A lysine on one of the target's strands stands out in a site rich in phenylalanines and leucines, where it hydrogen-bonds to the backbone of the starting minibinder. The target is a nuclear transport factor 2 family protein from an unclassified Nitrospira, possibly just one domain of it. All structures here are computed, and every reported effect comes from a model's assessment of the predicted interface, not from measurement.

Target sequence: MNAALMDAKQLASRYMHIVFENGDLDELYQIFHPALQFEGPLFKFASAEEYIEALKNSPPEHFGYEMIYAFEHDTTTCLIYRFTKPGVTTTMAQTFEVHHNRITHIHLIFDSSALQT

Starting binder: SREELERLIERLEEYAEETGSERAKKLAERAREFLEKGKLKKVRIFFAMILLFNSDEYRYVQQ

Predicted structure:
């Protein structure tokens, strides 16, 4: 059993709950490394504080997502899921790299034109 | 540009006034505070977050 792989999947699951299911954003401090790197098509962040501040300034609503795949390799979990909100359905890929029981890197990948009208 | 960002804030303010939405009102107040402080990058990130993570305000960010 690779403990790092289980930690990455567990931490990715906690992240999805906190961000997409109206969890307590302050719990992100428990799962993010302070030097978190987030990269996505709409924004990127170079620290946990920066990303958490952005989330608190514009808190996420509850939107549905449907898990399609969860892949694990070494210290990284990759989730493929269908994200849905009013007028929008898009498939997202999101990777979570974990070191010392903290998420250090997140990459979010999707076609951002899906959010346009 | 600052003018484009101010226009987005104005649309969110109009939405809040028309609907009575306290959520939209608080979002607009926060965005305007960043704009008045000259923090244009924070205003851009703010609306990008709305575009991804919010439904009611989504319509006004894209106009």
């Amino acid at each position: 059993m690779n403990a790092a792989l289980m930690d990455a999947k567990q931490l990715a699951s906690r992240y999805m709950h906190i961000v997409f299911e109206n969890g307590d954003l302050d719990e992100l401090y428990q799962i993010f490394h302070p030097a978190l790197q987030f990269e996505g098509p709409l924004f990127k962040f170079a620290s946990a504080e920066e990303y958490i501040e952005a989330l608190k300034n514009s808190p996420p609503e509850h939107f549905g997502y449907e898990m399609i795949y969860a892949f694990e390799h070494d210290t990284t979990t990759c989730l493929i899921y269908r994200f849905t909100k009013p007028g929008v359905t898009t498939t997202m890929a999101q990777t979570f790299e974990v070191h010392h029981n903290r998420i250090t890197h997140i990459h979010l990948i999707f076609d951002s034109s899906a959010l346009q009208t | 540009s600052r003018e484009e960002l101010e226009r987005l804030i104005e649309r969110l303010e109009e939405y809040a006034e028309e609907t009575g939405s306290e959520r939209a009102k608080k979002l607009a107040e926060r965005a305007r505070e960043f704009l008045e402080k000259g923090k244009l990058k924070k205003v851009r990130i703010f609306f990008a977050m709305i575009l991804l993570f919010n439904s009611d305000e989504y319509r006004y960010v894209q106009q």

That lysine is the target's Lys85. The binder's third helix lays Met49, Leu51, Leu52 and Phe53 into the hydrophobic surface nearby, with its second and fourth helices on either side. Each variant is built on the running best and compared with it.

The first variant combines R23K, L27A and K42R. In the binder's second helix, Arg23 pairs with target Glu61 and Leu27 rests on target Ser58; in the third, Lys42 pairs with target Glu53. The combination is expected to weaken the complex greatly. Both salt bridges survive, but Ala27 has no steady contact. Lost packing is a plausible cause, though the replacements cannot be separated.

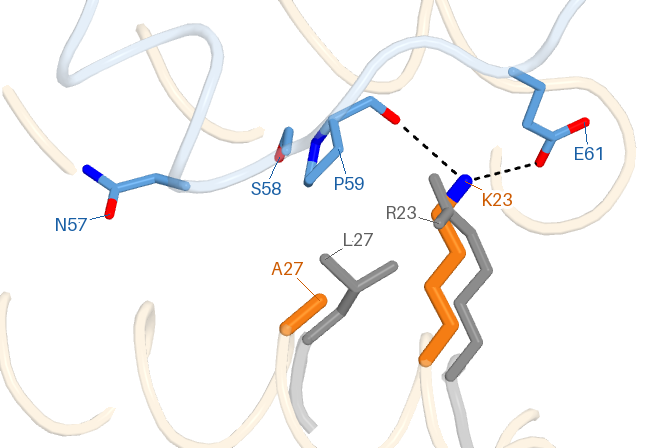
R23K and L27A near target Asn57, Ser58, Pro59 and Glu61, with old side chains gray, new ones orange and target residues blue. In every panel, a dashed line is a polar contact in that particular model; some don't hold up in repeat predictions, and the text doesn't count them.

F53W enlarges the binder ring that sits against target Val19, Phe20, Leu55 and Pro60. Predicted affinity decreases. The tryptophan reaches target Phe63, Phe83 and Leu108 but leaves Val19 and Leu55, so it may be trading one fit for a poorer one.

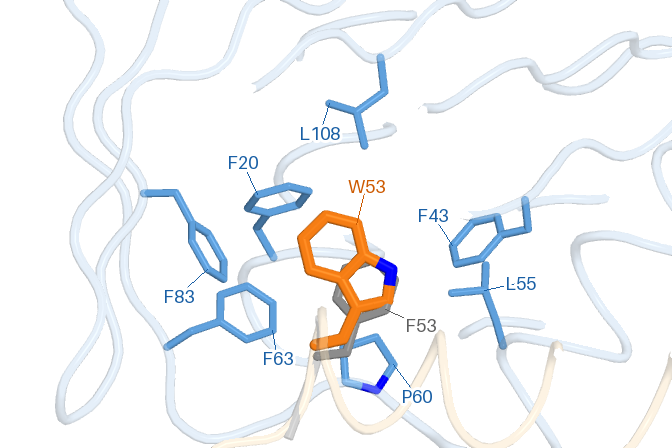
F53W among target Phe20, Leu55, Pro60, Phe63, Phe83 and Leu108.

L51Y comes with S55W. Binder Leu51 lies on target Leu42 and Leu115, while Ser55, in the fourth helix, hydrogen-bonds to target Glu61. The variant performs worse than the running best in the model. Tyr51 adds hydrogen bonds to the target backbone at Leu115 and Gln116, but Trp55 abandons Glu61 for target Lys85, Val88 and Leu115. That much bulk may suit the serine's place poorly.

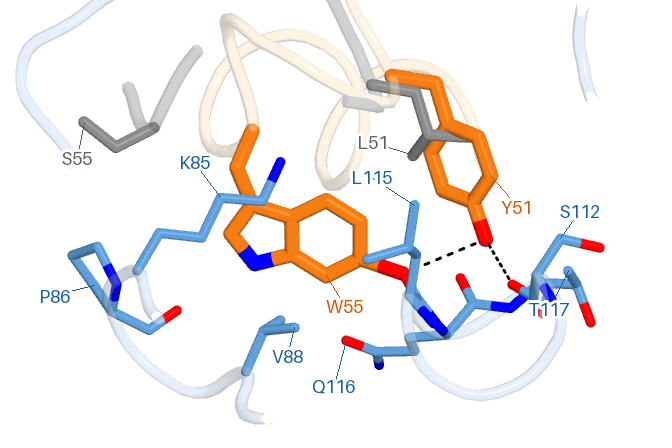
S55W and L51Y beside target Lys85, Pro86, Val88, Leu115 and Gln116.

R30K, S55T and Q62M alter polar binder residues: Arg30 bonds to the backbone of target Asn57, Ser55 to target Glu61, and Gln62 to target Leu115 and Thr117. The predicted effect on binding is unfavorable. Lys30 merely touches Asn57, Thr55 keeps only its backbone bond to Glu61, and Met62 has no steady partner. The cost could lie in any of these losses.

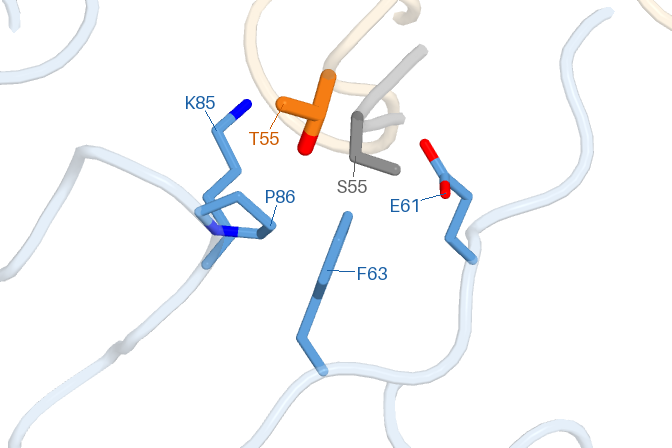
S55T near target Glu61, Phe63, Lys85 and Pro86.

F46L shrinks a third-helix residue that leans on target Asn57 and Ser58. Predicted binding improves, and this becomes the running best. The leucine only grazes those residues, so the contacts do not explain the gain. Perhaps a smaller side chain lets the helix settle more easily against this polar edge.

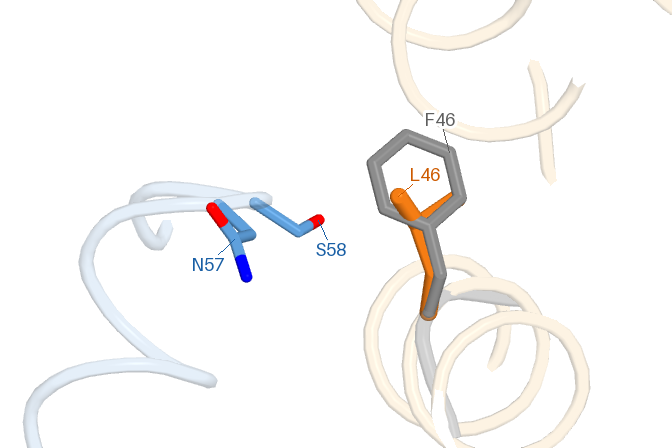
F46L beside target Asn57 and Ser58.

L51V, L52W and Q62N follow. Binder Leu51 touches target Leu42 and Leu115, Leu52 touches target Phe43 and Leu115, and Gln62 touches target Gln116. With these replacements, the target is predicted to be engaged far worse. Val51 loses Leu42, Asn62 loses steady contact, and Trp52 leaves Leu115 for target Phe38 and Leu108. The large indole may displace the helix, though it is not tested alone.

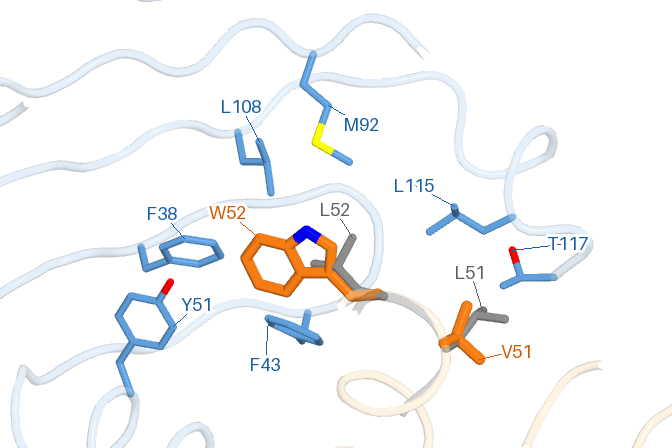
L52W and L51V among target Phe38, Phe43, Leu108 and Leu115.

L52F changes only the binder leucine lying against target Phe43 and Leu115. It is expected to weaken the complex greatly. The ring reaches target Met92, Leu108 and Phe110, while binder Phe53 and Asn54 lose their backbone bonds to target Glu61 and Lys85, respectively. The added hydrophobic contact seems to come at the expense of how the neighboring backbone sits.

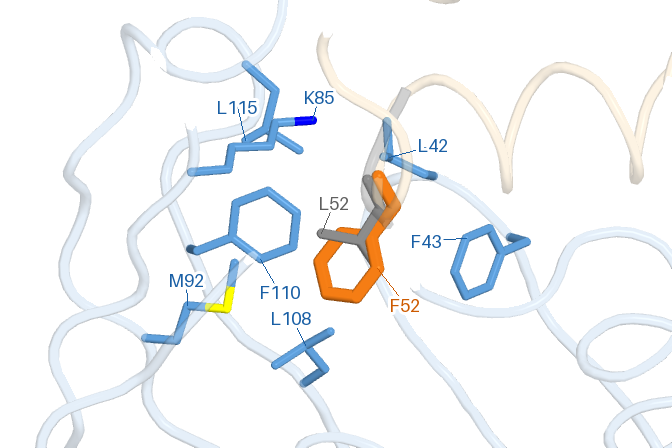
L52F among target Leu42, Phe43, Met92, Leu108, Phe110 and Leu115.

F34L is paired with L51Y. Phe34, in the binder's second helix, rests on target Asn57, and Leu51 on target Leu42 and Leu115. Computed affinity falls. Leu34 hardly reaches Asn57, and Tyr51 bonds to the backbone of target Ser112. Binder Phe53 meanwhile loses target Val19 and its backbone bond to Glu61, suggesting a shift that offsets the new bond.

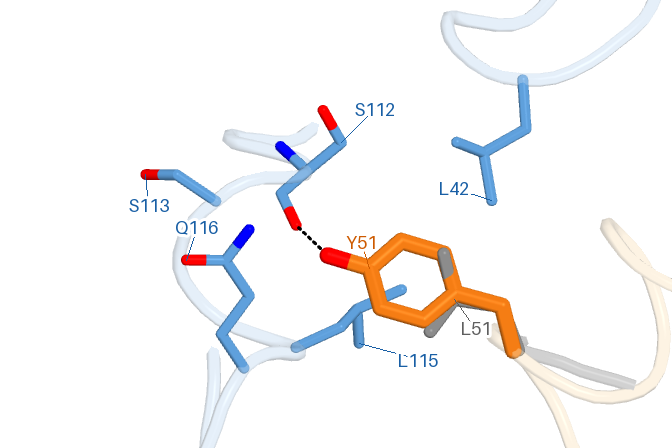
L51Y near target Leu42, Ser112, Leu115 and Gln116.

K39E and N54Y both fall in binder loops. Lys39 has no steady partner, whereas Asn54 hydrogen-bonds to target Ser58 and Lys85 and touches Glu61. The model places this variant below the running best. Glu39 stays out of contact, and Tyr54 exchanges the Ser58 bond for one to the backbone of target Pro59, which binder Arg23 lets go. The exchange may not pay in this setting.

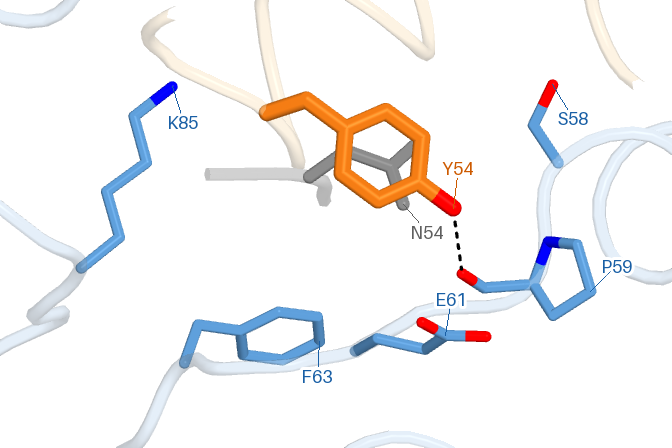
N54Y near target Ser58, Pro59, Glu61, Phe63 and Lys85.

F53W returns, now alongside binder Leu46, again replacing the ring on target Val19, Phe20, Leu55 and Pro60. The predicted effect is strongly unfavorable. Trp53 gains target Phe83 but loses Leu55 and the backbone bond to Glu61, and binder Ser55 slips off target Phe63 and Pro86. With these neighbors, the larger ring appears hard to accommodate.

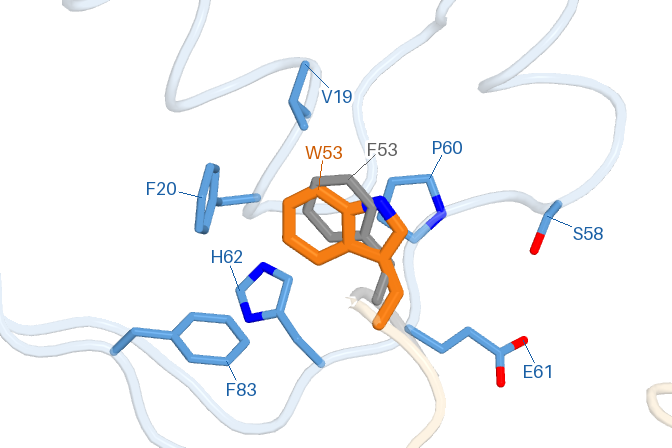
F53W near target Val19, Phe20, Pro60, Glu61 and Phe83.

L51Y, F53W and N54Y are then made together, replacing the binder residues on target Leu42 and Leu115, in the pocket by target Phe20, and beside target Ser58. Modelled binding improves, giving a new running best. Tyr51 bonds to the backbone of target Ser112, Trp53 to that of Ser58, and Tyr54 to that of Pro59, while Trp53 also meets target Phe20, Phe63 and Phe83.

Each of these replacements has appeared in a losing variant, so they probably depend on one another. Tyrosine and tryptophan can cover hydrophobic surface while donating hydrogen bonds to exposed backbone, and together they may support an arrangement that none reaches separately.

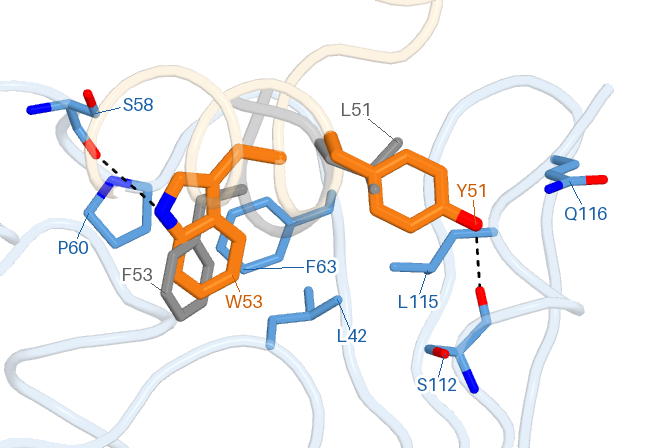
F53W and L51Y with target Leu42, Ser58, Pro60, Phe63, Ser112 and Leu115.

Y51A and W53F remove the binder tyrosine spanning target Leu42, Ser112, Leu115 and Gln116, and the tryptophan by target Phe20 and Phe83. The target is predicted to be engaged less well. Ala51 retains only its backbone bond to target Lys85, and Phe53 misses Phe20, Phe83 and the Ser58 bond. This fits the idea that the aromatics work as a set.

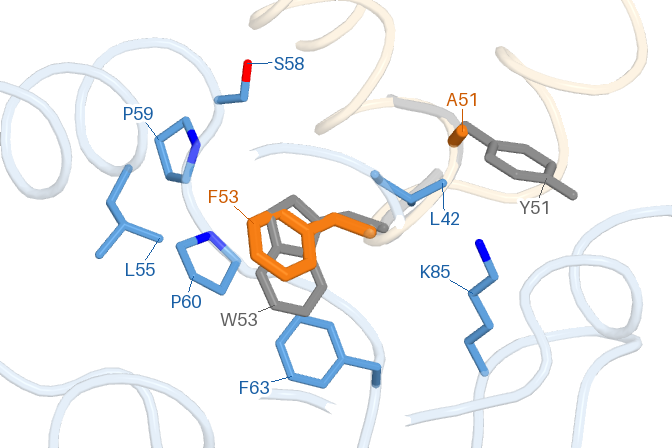
W53F and Y51A near target Leu42, Leu55, Ser58, Pro60, Phe63 and Lys85.

R59E reverses the charge of a fourth-helix residue that bonds to the backbone of target Thr117. It is expected to leave the complex about as strong, and is not kept. The glutamate also bonds to Thr117, so charge seems to matter little here.

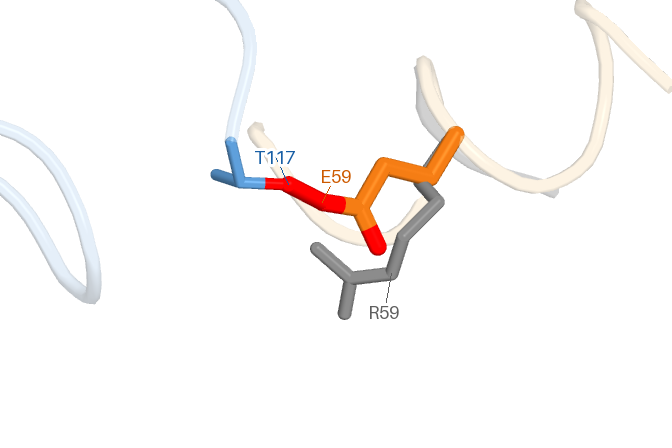
R59E beside target Thr117.

R30Q, L52M and S55A arrive together. Binder Arg30 bonds to target Asn57, Leu52 touches target Leu42, Phe43 and Leu115, and Ser55 now bonds to target Lys85. Predicted affinity drops sharply. The side-chain bonds at positions 30 and 55 vanish, and Met52 leaves Phe43 and Leu115 for target Met92 and Phe110. That resembles the reach of Phe52, although the lost bonds may share the blame.

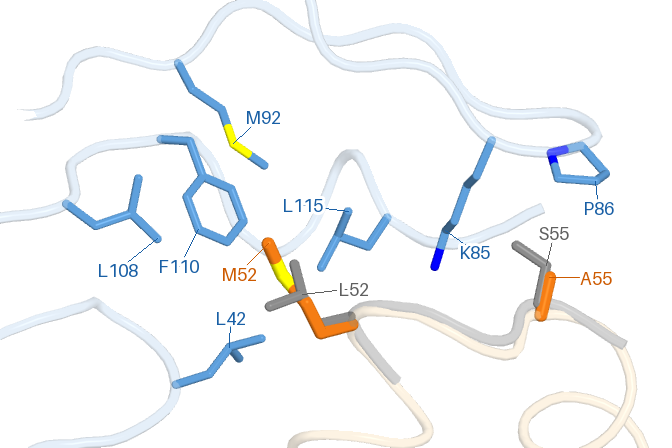
L52M and S55A near target Lys85, Pro86, Met92, Phe110 and Leu115.

F34L and Q62M replace the binder ring on target Asn57 and a glutamine that by now has no steady contact. The variant outperforms the running best in the model and takes its place. Leu34 scarcely touches Asn57 and Met62 has no steady partner, but binder Leu46 gains target Asn57 and Trp53 gains target Val19. Any benefit looks indirect, and neither replacement can be credited alone.

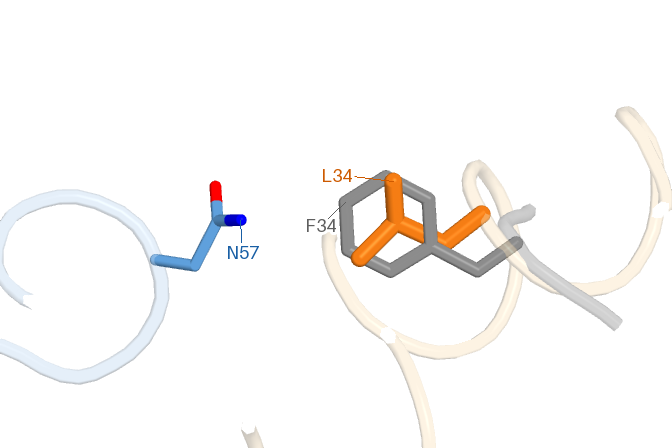
F34L beside target Asn57.

L34M, K42Y and Y54Q come next. Binder Leu34 grazes target Asn57, Lys42 forms a salt bridge with target Glu53, and Tyr54 lies on target Glu61 and Phe63 while bonding to the backbone of Pro59 and Glu61. The predicted effect is strongly unfavorable. The model cannot place this binder reliably, so its contacts are unknown. Removing both a charge pair and a central aromatic is a plausible cause.

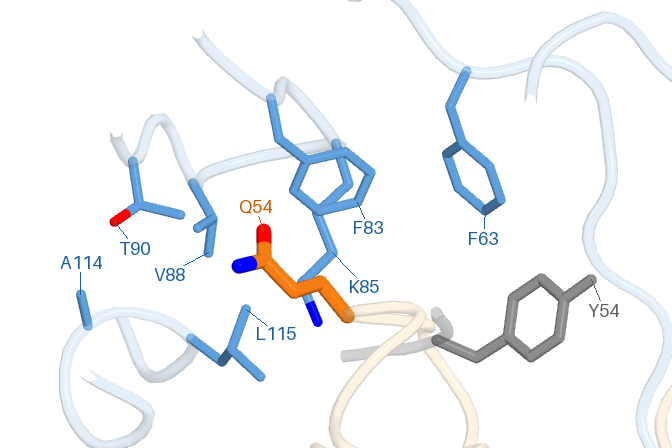
Y54Q, laid onto the earlier design's pose, near target Phe63, Phe83, Lys85 and Val88.

R30N, K41Y and I50T affect the margins: binder Arg30 rests on target Asn57, while Lys41 and Ile50 just brush target Glu50 and Ser58, respectively. Predicted binding holds roughly steady, and the running best stays. Asn30 bonds to the Asn57 backbone, Thr50 bonds to Ser58, and Tyr41 remains peripheral. These new bonds may gain little over bonding to water.

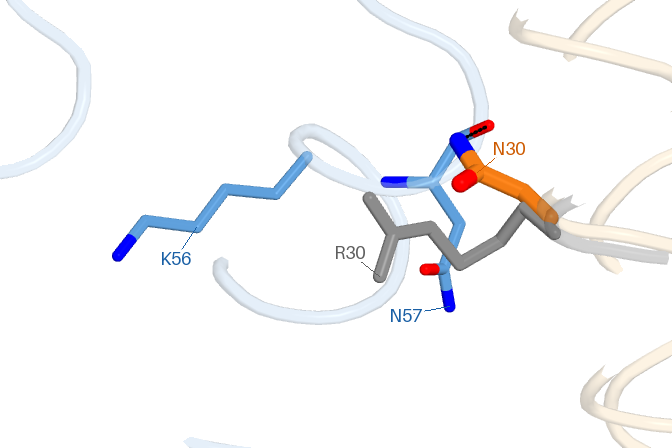
R30N near target Lys56 and Asn57.

L8M, Y51K and W53F change a first-helix leucine with no steady target contact, the tyrosine by target Ser112, and the tryptophan by target Val19, Phe20 and Phe83. The target is predicted to be engaged far worse. Met8 stays out of contact, Lys51 loses Ser112 and Gln116, and Phe53 loses Val19, Phe20, Phe83 and its bond to target Ser58. Breaking up the aromatic set is the likely cost, perhaps compounded by a charge among hydrophobic residues.

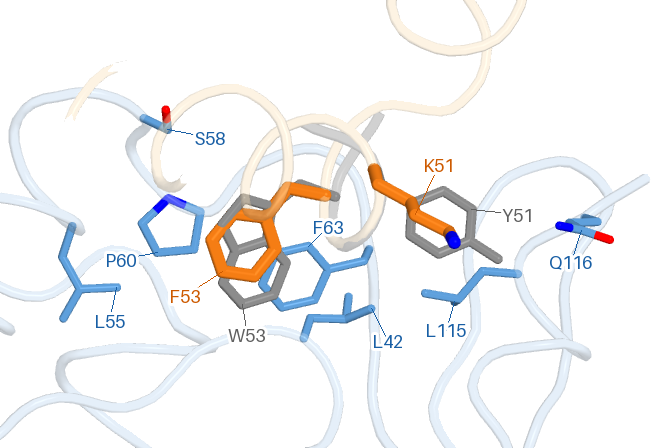
W53F and Y51K near target Leu42, Leu55, Pro60, Phe63, Leu115 and Gln116.

The best design overall carries F34L, F46L, L51Y, F53W, N54Y and Q62M. It is predicted to bind far better than the start, and the model is confident of its interface.

Final binder: SREELERLIERLEEYAEETGSERAKKLAERARELLEKGKLKKVRILFAMIYLWYSDEYRYVMQ

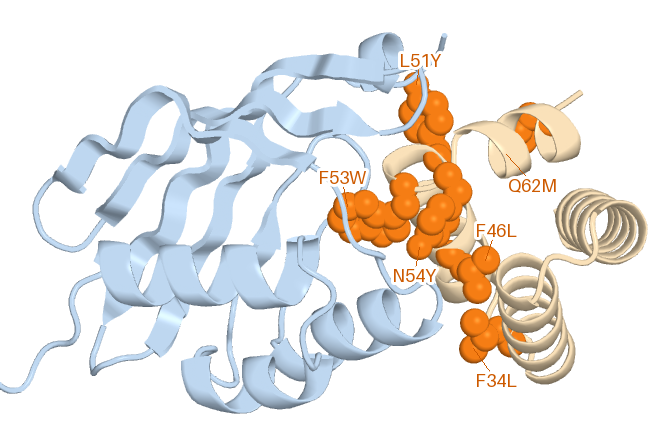
The final complex, with the target pale blue, the binder pale orange and side chains that differ from the start as orange spheres.

The predictions favor an interface carried by binder positions 49 to 54. Met49, never varied, spreads over target Phe43, Phe45 and Leu55. Tyr51 covers target Leu42 and Leu115, Trp53 meets target Val19, Phe20, Phe63 and Phe83, and Tyr54 lies along target Glu61, each also bonding to target backbone. These aromatics are favored as a group and disappoint when introduced piecemeal. Position 52 is best left as leucine, its backbone bonded to target Lys85, since every variant changing it fares far worse.

Around this core, the predictions favor leucine over phenylalanine at binder position 46 and, less certainly, at 34, both facing target Asn57. Binder Ser55, Leu27 and the salt bridges from Arg23 and Lys42 to target Glu61 and Glu53 are worth keeping, though none is tested alone. Position 59 tolerates either charge. The main things to avoid are a bulkier or longer side chain at 52, dismantling the aromatic set, and assuming that more contact means stronger predicted binding.